The site on this peptidylprolyl isomerase poses a mixed chemical problem. It includes a greasy helix rich in leucine and alanine, a polar loop, and a stretch of strand flanked by charges, so a binder has to cover hydrocarbon without stranding polar groups away from water. Our candidate is a 93-residue minibinder that meets the site with two helices.

Target sequence: MKLTYILLICAFVAASAASDPKVKIGIKKRVENCTRKAKGGDLVHVHYRGALQDGTEFDSSYSRGTPFSFTLGARQVIKGWDQGILGMCEGEQRKLTIPPELGYGASGAGGGKIPPNAVLVFDTELVKIEPRSGSEEL

Starting binder sequence: DKEERKKEYKKNKKKYNIYMKKRLILYIIQILYTIIVIAIDQYVDKHGSKKEQIIVEIILVILTLFHIPVHYKMLRKVQKKINKLDMILQLLQ

Here is the predicted structure of the unmutated complex.
Amino acid sequence: MKLTYILLICAFVAASAASDPKVKIGIKKRVENCTRKAKGGDLVHVHYRGALQDGTEFDSSYSRGTPFSFTLGARQVIKGWDQGILGMCEGEQRKLTIPPELGYGASGAGGGKIPPNAVLVFDTELVKIEPRSGSEEL
Amino acid sequence: DKEERKKEYKKNKKKYNIYMKKRLILYIIQILYTIIVIAIDQYVDKHGSKKEQIIVEIILVILTLFHIPVHYKMLRKVQKKINKLDMILQLLQ
């Protein structure tokens, strides 16, 4: 097979690889008069329910009774959360469909509850935004 | 409010469709490039001397080595814009 034809095949493979994995976002509950949106660096408090694509639940903050807190955009959570929660208003609810590249990838998680290459579906509720430190302590 | 969201949605949807068209054109360019390269190669294999076959093969390899990264970069730029607009549209619905 000529090197030219091998390179043409590589060109098509490269073109197919130009797509990025992305979080699919659905708005479940919109906040119309939003005064504050979550931005990078904020400490956010999120209620969530996580399930596999078949609907099998693997985790929920609702069963624990307290929201999960993390710094947005700081890579403290999976990439799909950092991308999908950005710009949420307090009280907003979103459904996040997260491809494995933005989730737990080939490794899986949760002691086997999240298999390798799983698509994750999260129902999220932004409970509270704590702005970046320093300006609010006065 | 709902009416401002509908207006913004329509604006971004038009941009999205423009970039989807640009992506389609880039895919068509890949297909046309492939057809042209194969046609040249097959013509030279049938009608060209051994020396001409080697020279044309080298030229086509060099051209394709330049084509791949240039085409990928253009497609990547368009795809990034499509992804951004798709996210905006999802949030406006």

Nothing here is measured: the structures are computed, and so is every binding outcome. Each variant mutates the baseline, meaning the best binder so far, and is judged against it.

## Variant 1: Arg5 and Asp41

All told, the p.Arg5Met/p.Asp41Asn variant is predicted to bind more weakly than the starting design, which remains the baseline. Binder Arg5 lies against target Arg30, despite their like charges, and forms a salt bridge with target Glu32; methionine finds no lasting partner. Binder Asn41 still touches target Lys2 and Tyr5, but lacks the aspartate's salt bridge to the first and hydrogen bond to the second. Either mutation could account for the decline.

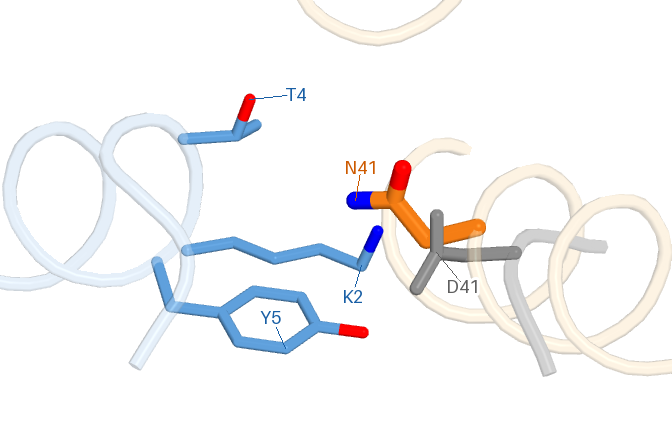
The p.Asp41Asn mutation, with the old side chain in gray, the new one in orange, and target Lys2, Thr4 and Tyr5 in blue. These views use one predicted model apiece and draw its polar contacts as dashes; the text counts only contacts that most of the models share.

## Variant 2: Met87

With p.Met87Tyr, the binder is predicted to bind more strongly than the baseline. Tyrosine keeps methionine's packing against target Ile25 and adds a hydrogen bond to the backbone of target Leu86, while binder Asn83 gains one to target Asp20. The likely advantage is a ring that covers a nonpolar surface and also carries a hydroxyl to the main chain. This variant becomes the baseline.

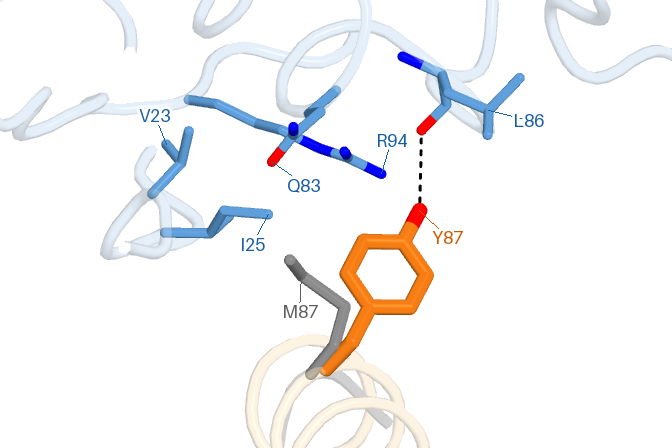
The p.Met87Tyr mutation with target Val23, Ile25, Gln83, Leu86 and Arg94.

## Variant 3: Val61

Basically, p.Val61Ser leaves predicted binding about where it is. Valine rests against target Leu3 and Leu7; serine keeps Leu3, gives up Leu7 and hydrogen-bonds to target Thr4. The polar gain may offset the lost packing, and the baseline keeps valine.

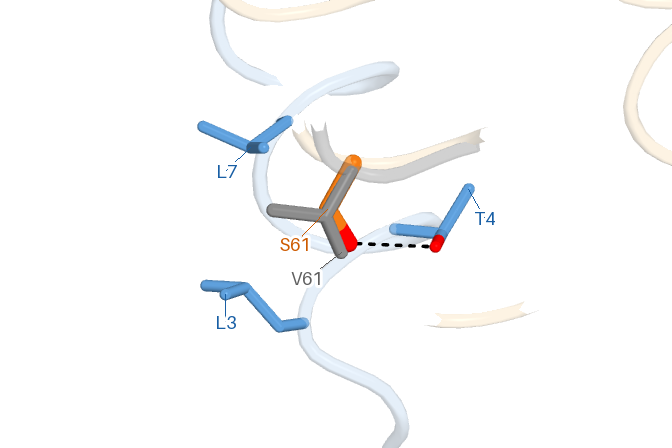
The p.Val61Ser mutation beside target Leu3, Thr4 and Leu7.

## Variant 4: Val61

Variant p.Val61Thr behaves in the model as roughly the baseline's equal and is not adopted. Although branched like valine, threonine makes the same trade as serine, retaining target Leu3 and exchanging Leu7 for a hydrogen bond to Thr4. The position seems to straddle polar and nonpolar surface.

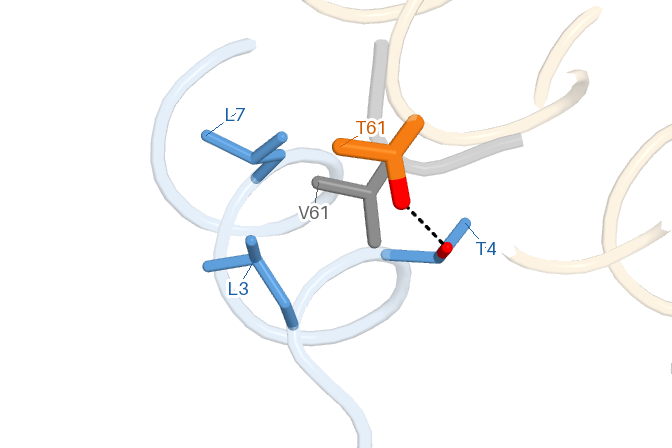
The p.Val61Thr mutation beside target Leu3, Thr4 and Leu7.

## Variant 5: Arg5

The effect of p.Arg5Asn on computed binding is negative, so arginine stays. Short, neutral asparagine maintains neither the salt bridge to target Glu32 nor the contact with target Arg30, and binder Gln90 also stops packing against target Ile25. Arginine's reach and charge apparently outweigh any repulsion from its positive neighbour.

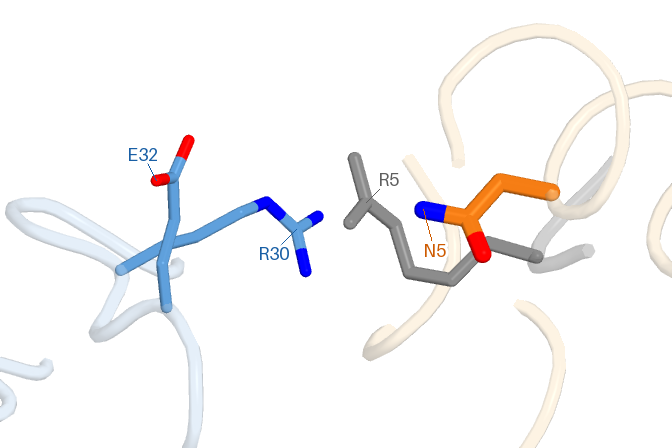
The p.Arg5Asn mutation with target Arg30 and Glu32.

## Variant 6: Glu57 and Gln90

For p.Glu57Ser/p.Gln90His, predicted affinity declines steeply, and the baseline stands. Binder Glu57 normally touches target Lys2 and hydrogen-bonds to the side chain and backbone of target Thr4. Binder Gln90 lies against target Ile25 and bonds to its backbone. The mutant cannot be placed reliably on the target, so we cannot say what the new side chains do or which is responsible.

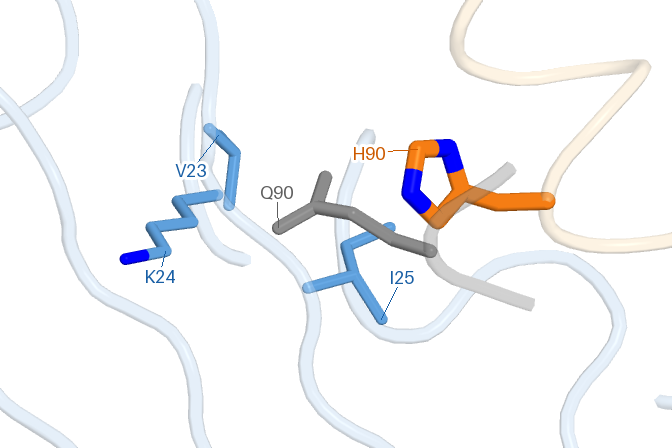
The p.Gln90His mutation with target Val23, Lys24 and Ile25.

## Variant 7: Asp41 and Tyr87

Overall, p.Asp41Gln/p.Tyr87Leu is expected to bind more weakly and is set aside. Binder Gln41 loses the salt bridge to target Lys2 and the hydrogen bond to Tyr5, bonding instead to target Thr4. Binder Glu57 switches the other way, leaving Thr4 to pair with Lys2. Meanwhile, binder Leu87 only grazes target Ile25 and has no hydroxyl for the backbone of target Leu86. With both regions disturbed, the cost cannot be apportioned.

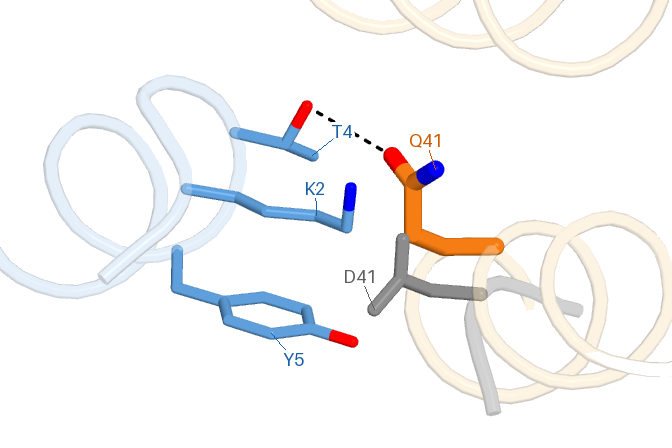
The p.Asp41Gln mutation near target Lys2, Thr4 and Tyr5.

## Variant 8: Leu60

Carrying p.Leu60Arg, the binder is modelled to bind far more weakly than the baseline, which keeps leucine. That leucine hardly reaches target Thr4. Arginine hydrogen-bonds to it but brings a positive charge against target Lys2. Packing shifts too: binder Thr64 and Ile68 pick up target Leu8, while binder Gln30, Thr34 and Val37 lose target Ala11, Phe12 and Leu8, respectively. Repulsion and a poorer fit probably outweigh the new bond.

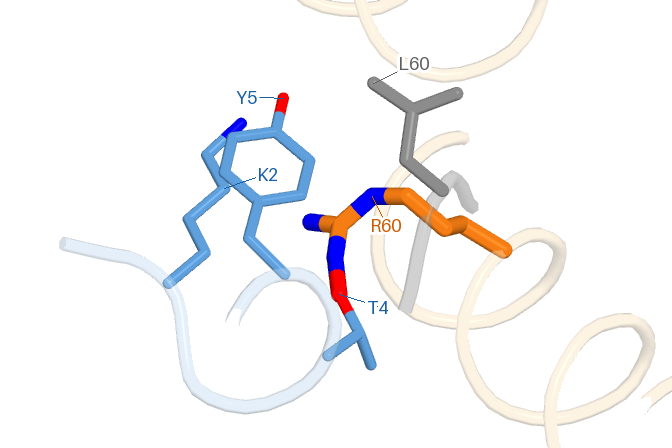
The p.Leu60Arg mutation near target Lys2, Thr4 and Tyr5.

## Variant 9: Arg5 and Glu57

In essence, p.Arg5Glu/p.Glu57Gln pushes predicted binding sharply downward, and neither mutation is kept. Binder Glu5 makes no stable contact, plausibly because target Glu32 now faces a like charge. Binder Gln57 still hydrogen-bonds to target Thr4 but loses the bond to its backbone and the contact with target Lys2. A carboxylate may suit the start of that helix better than an amide does, though this pair cannot establish it.

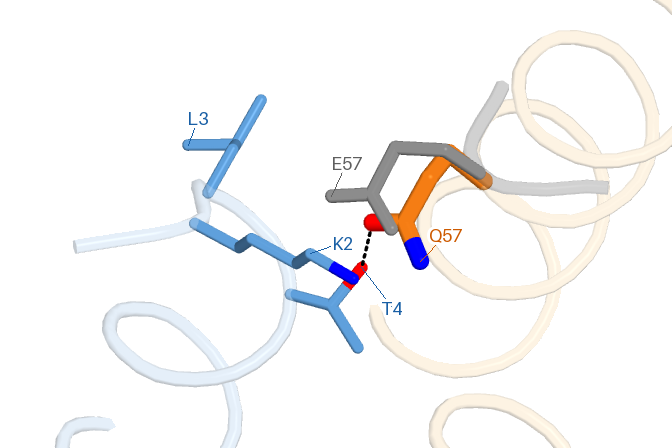
The p.Glu57Gln mutation with target Lys2, Leu3 and Thr4.

## Variant 10: Leu75

Variant p.Leu75Trp behaves as a severely compromised binder in the prediction and is dropped. Leucine fits against target Ala15 and Ala18. Tryptophan touches Ala15 and bonds to its backbone, but leaves Ala18, and binder Arg76 loses its hydrogen bond to the Ala18 backbone. Alanines let helices approach closely, so the indole is probably too bulky here.

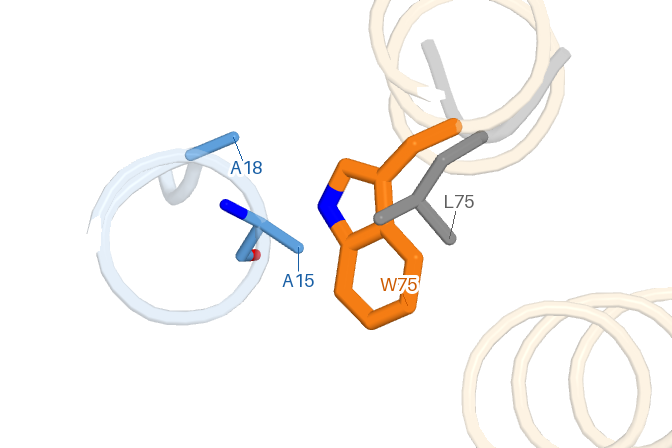
The p.Leu75Trp mutation opposite target Ala15 and Ala18.

## Variant 11: Gln30

The effect of p.Gln30Trp on modelled binding is strongly negative, so glutamine stays. It lies against target Ala11 and Phe12, whereas tryptophan contacts Leu8 and Ala11. Binder Thr34, Ile38 and Tyr72 also lose target Phe12, Leu8 and Ala14, respectively. Despite some new contacts elsewhere, the large ring seems to unsettle packing along the target helix.

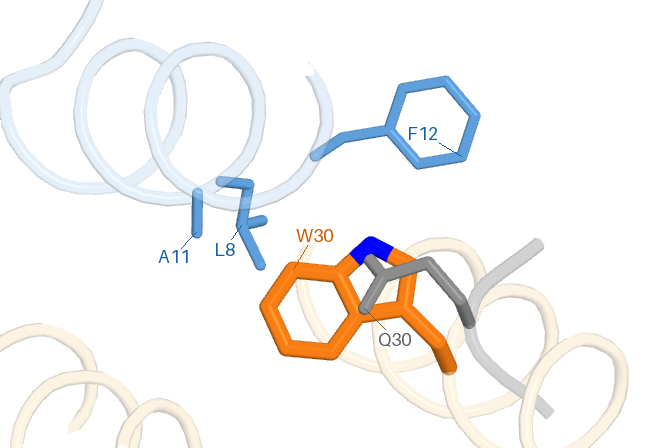
The p.Gln30Trp mutation with target Leu8, Ala11 and Phe12.

## Variant 12: Val70 and Tyr87

For p.Val70Phe/p.Tyr87Leu, computed affinity falls below the baseline, which is retained. Neither residue at binder position 70 has a persistent target contact. Binder Leu87 still packs against target Ile25 but cannot make tyrosine's bond to the backbone of target Leu86. That is the visible explanation, although an indirect effect of the phenylalanine remains possible.

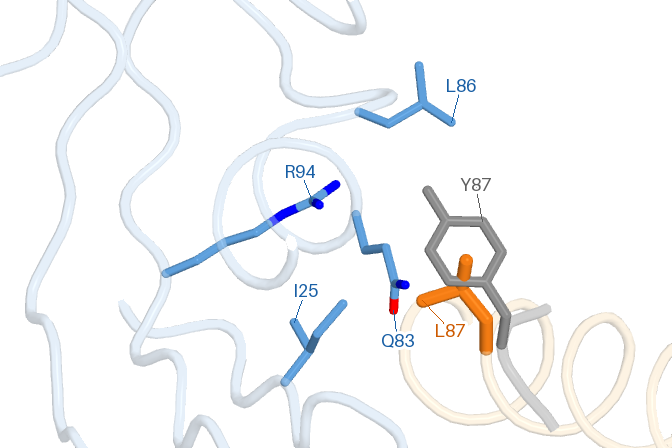
The p.Tyr87Leu mutation with target Ile25, Gln83, Leu86 and Arg94.

## Variant 13: Val37

On balance, the p.Val37Thr variant is predicted to bind much like the baseline and is not carried forward. Both side chains rest against target Leu8. They are nearly the same shape, which appears to matter more here than the added hydroxyl.

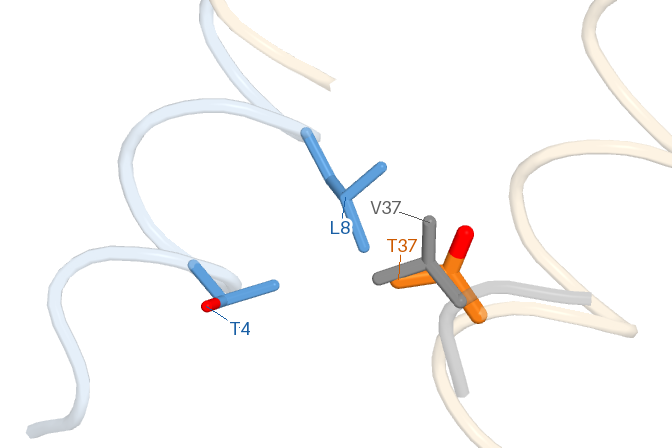
The p.Val37Thr mutation beside target Thr4 and Leu8.

## Variant 14: Arg5 and Gln79

With p.Arg5Glu/p.Gln79Thr, binding is expected to be far weaker, and the baseline is unchanged. Binder Thr79 touches target Ser19 as glutamine does, while binder Glu5 again loses target Arg30 and Glu32. Charge reversal is the likelier cause, but it is never tested alone.

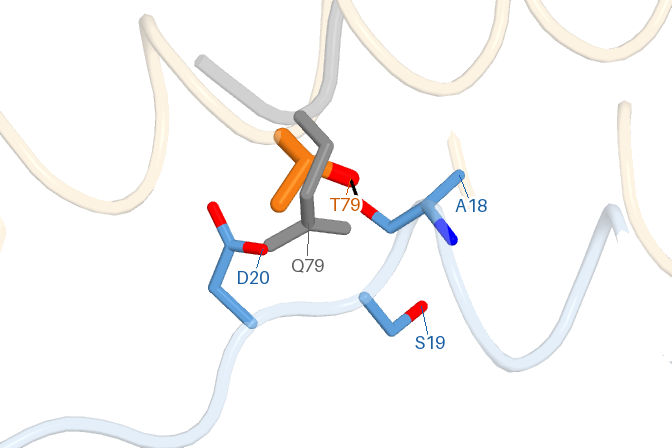
The p.Gln79Thr mutation near target Ala18, Ser19 and Asp20.

## Variant 15: Leu65

Essentially, p.Leu65Val moves predicted binding neither up nor down, and leucine remains. The shorter valine only brushes target Leu7, against which leucine packs. That contact may be dispensable because binder Val61, Thr64 and Ile68 also cover Leu7.

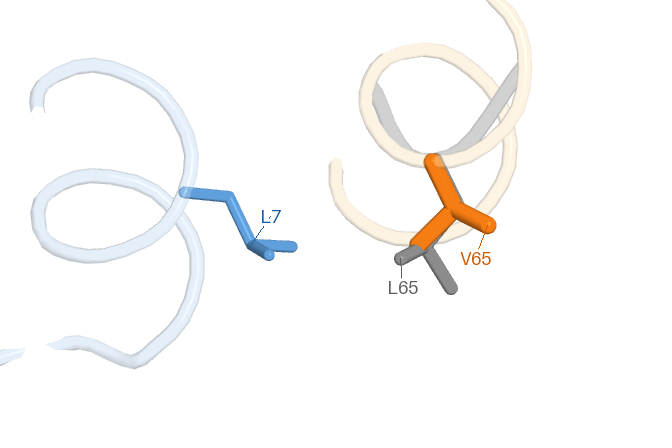
The p.Leu65Val mutation beside target Leu7.

## Variant 16: Arg5

Variant p.Arg5Leu is modelled as a weaker binder and is passed over. Leucine holds on to neither target Arg30 nor Glu32. Since asparagine fares similarly, the missing ingredient is probably arginine's long, charged side chain.

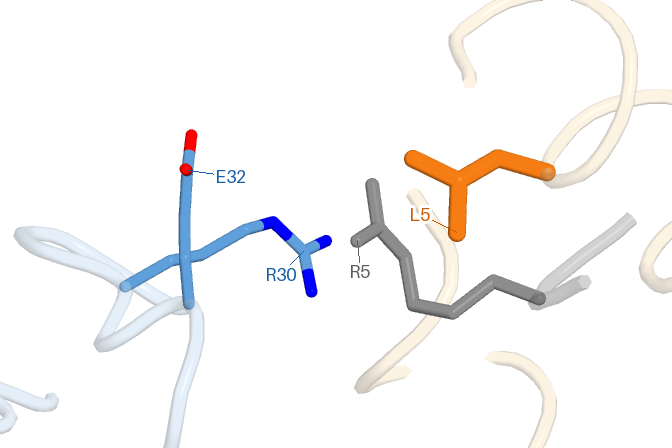
The p.Arg5Leu mutation with target Arg30 and Glu32.

## Variant 17: Gln79 and Leu91

The effect of p.Gln79His/p.Leu91Val on predicted binding is positive, and both mutations join the baseline. Binder His79 keeps target Ser19 and adds packing against Ala18. Binder Val91 preserves the hydrogen bond between its own backbone and target Arg30, while binder Asn83 loses its bond to target Asp20. The ring's broader contact may help, but neither mutation can be credited separately.

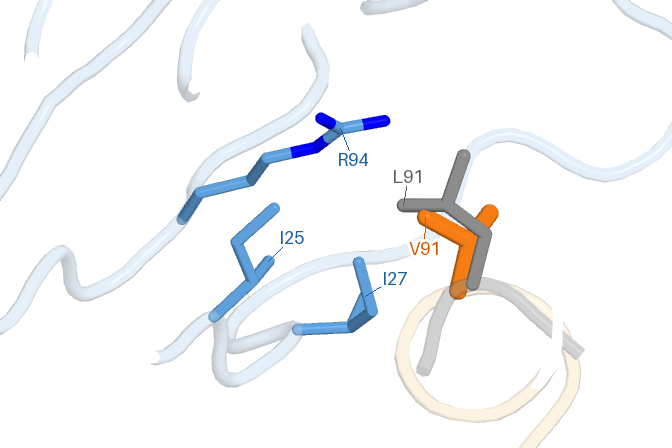
The p.Leu91Val mutation with target Ile25, Ile27 and Arg94.

## What the target asks of a binder

The best design is p.Gln79His/p.Met87Tyr/p.Leu91Val. Its predicted binding is far better than the starting design's, and its interface is modelled with confidence.

Final binder sequence: DKEERKKEYKKNKKKYNIYMKKRLILYIIQILYTIIVIAIDQYVDKHGSKKEQIIVEIILVILTLFHIPVHYKMLRKVHKKINKLDYILQVLQ

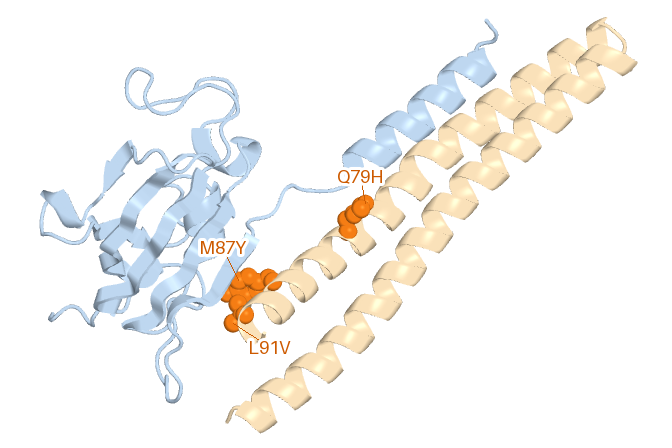
The whole final complex, with the target in pale blue, the binder in pale orange, and side chains that differ from the start as orange spheres.

Along the target helix, the predictions favor a close fit from binder Gln30, Tyr33, Thr34, Val37 and Ile38 on one side and Val61, Thr64, Ile68, Tyr72 and Leu75 on the other. Positions 37 and 61 tolerate small polar replacements and 65 tolerates valine, but tryptophan at 30 or 75 is strongly disfavored.

Around that core, they favor complementary charge: binder Asp41, Asp45 and Glu57 near target Lys2, and binder Arg5 reaching target Glu32. The case for the acids is less direct, since 41 and 57 change only alongside other mutations and 45 is untested. The models argue against a neutral or acidic residue at binder position 5, and against arginine at 60.

Toward the target's loop and strand, they favor binder His79 and Val91 as a pair, with Gln90 retained against target Ile25. At binder position 87 they prefer tyrosine, whose ring packs against that same isoleucine while its hydroxyl can reach the backbone of target Leu86.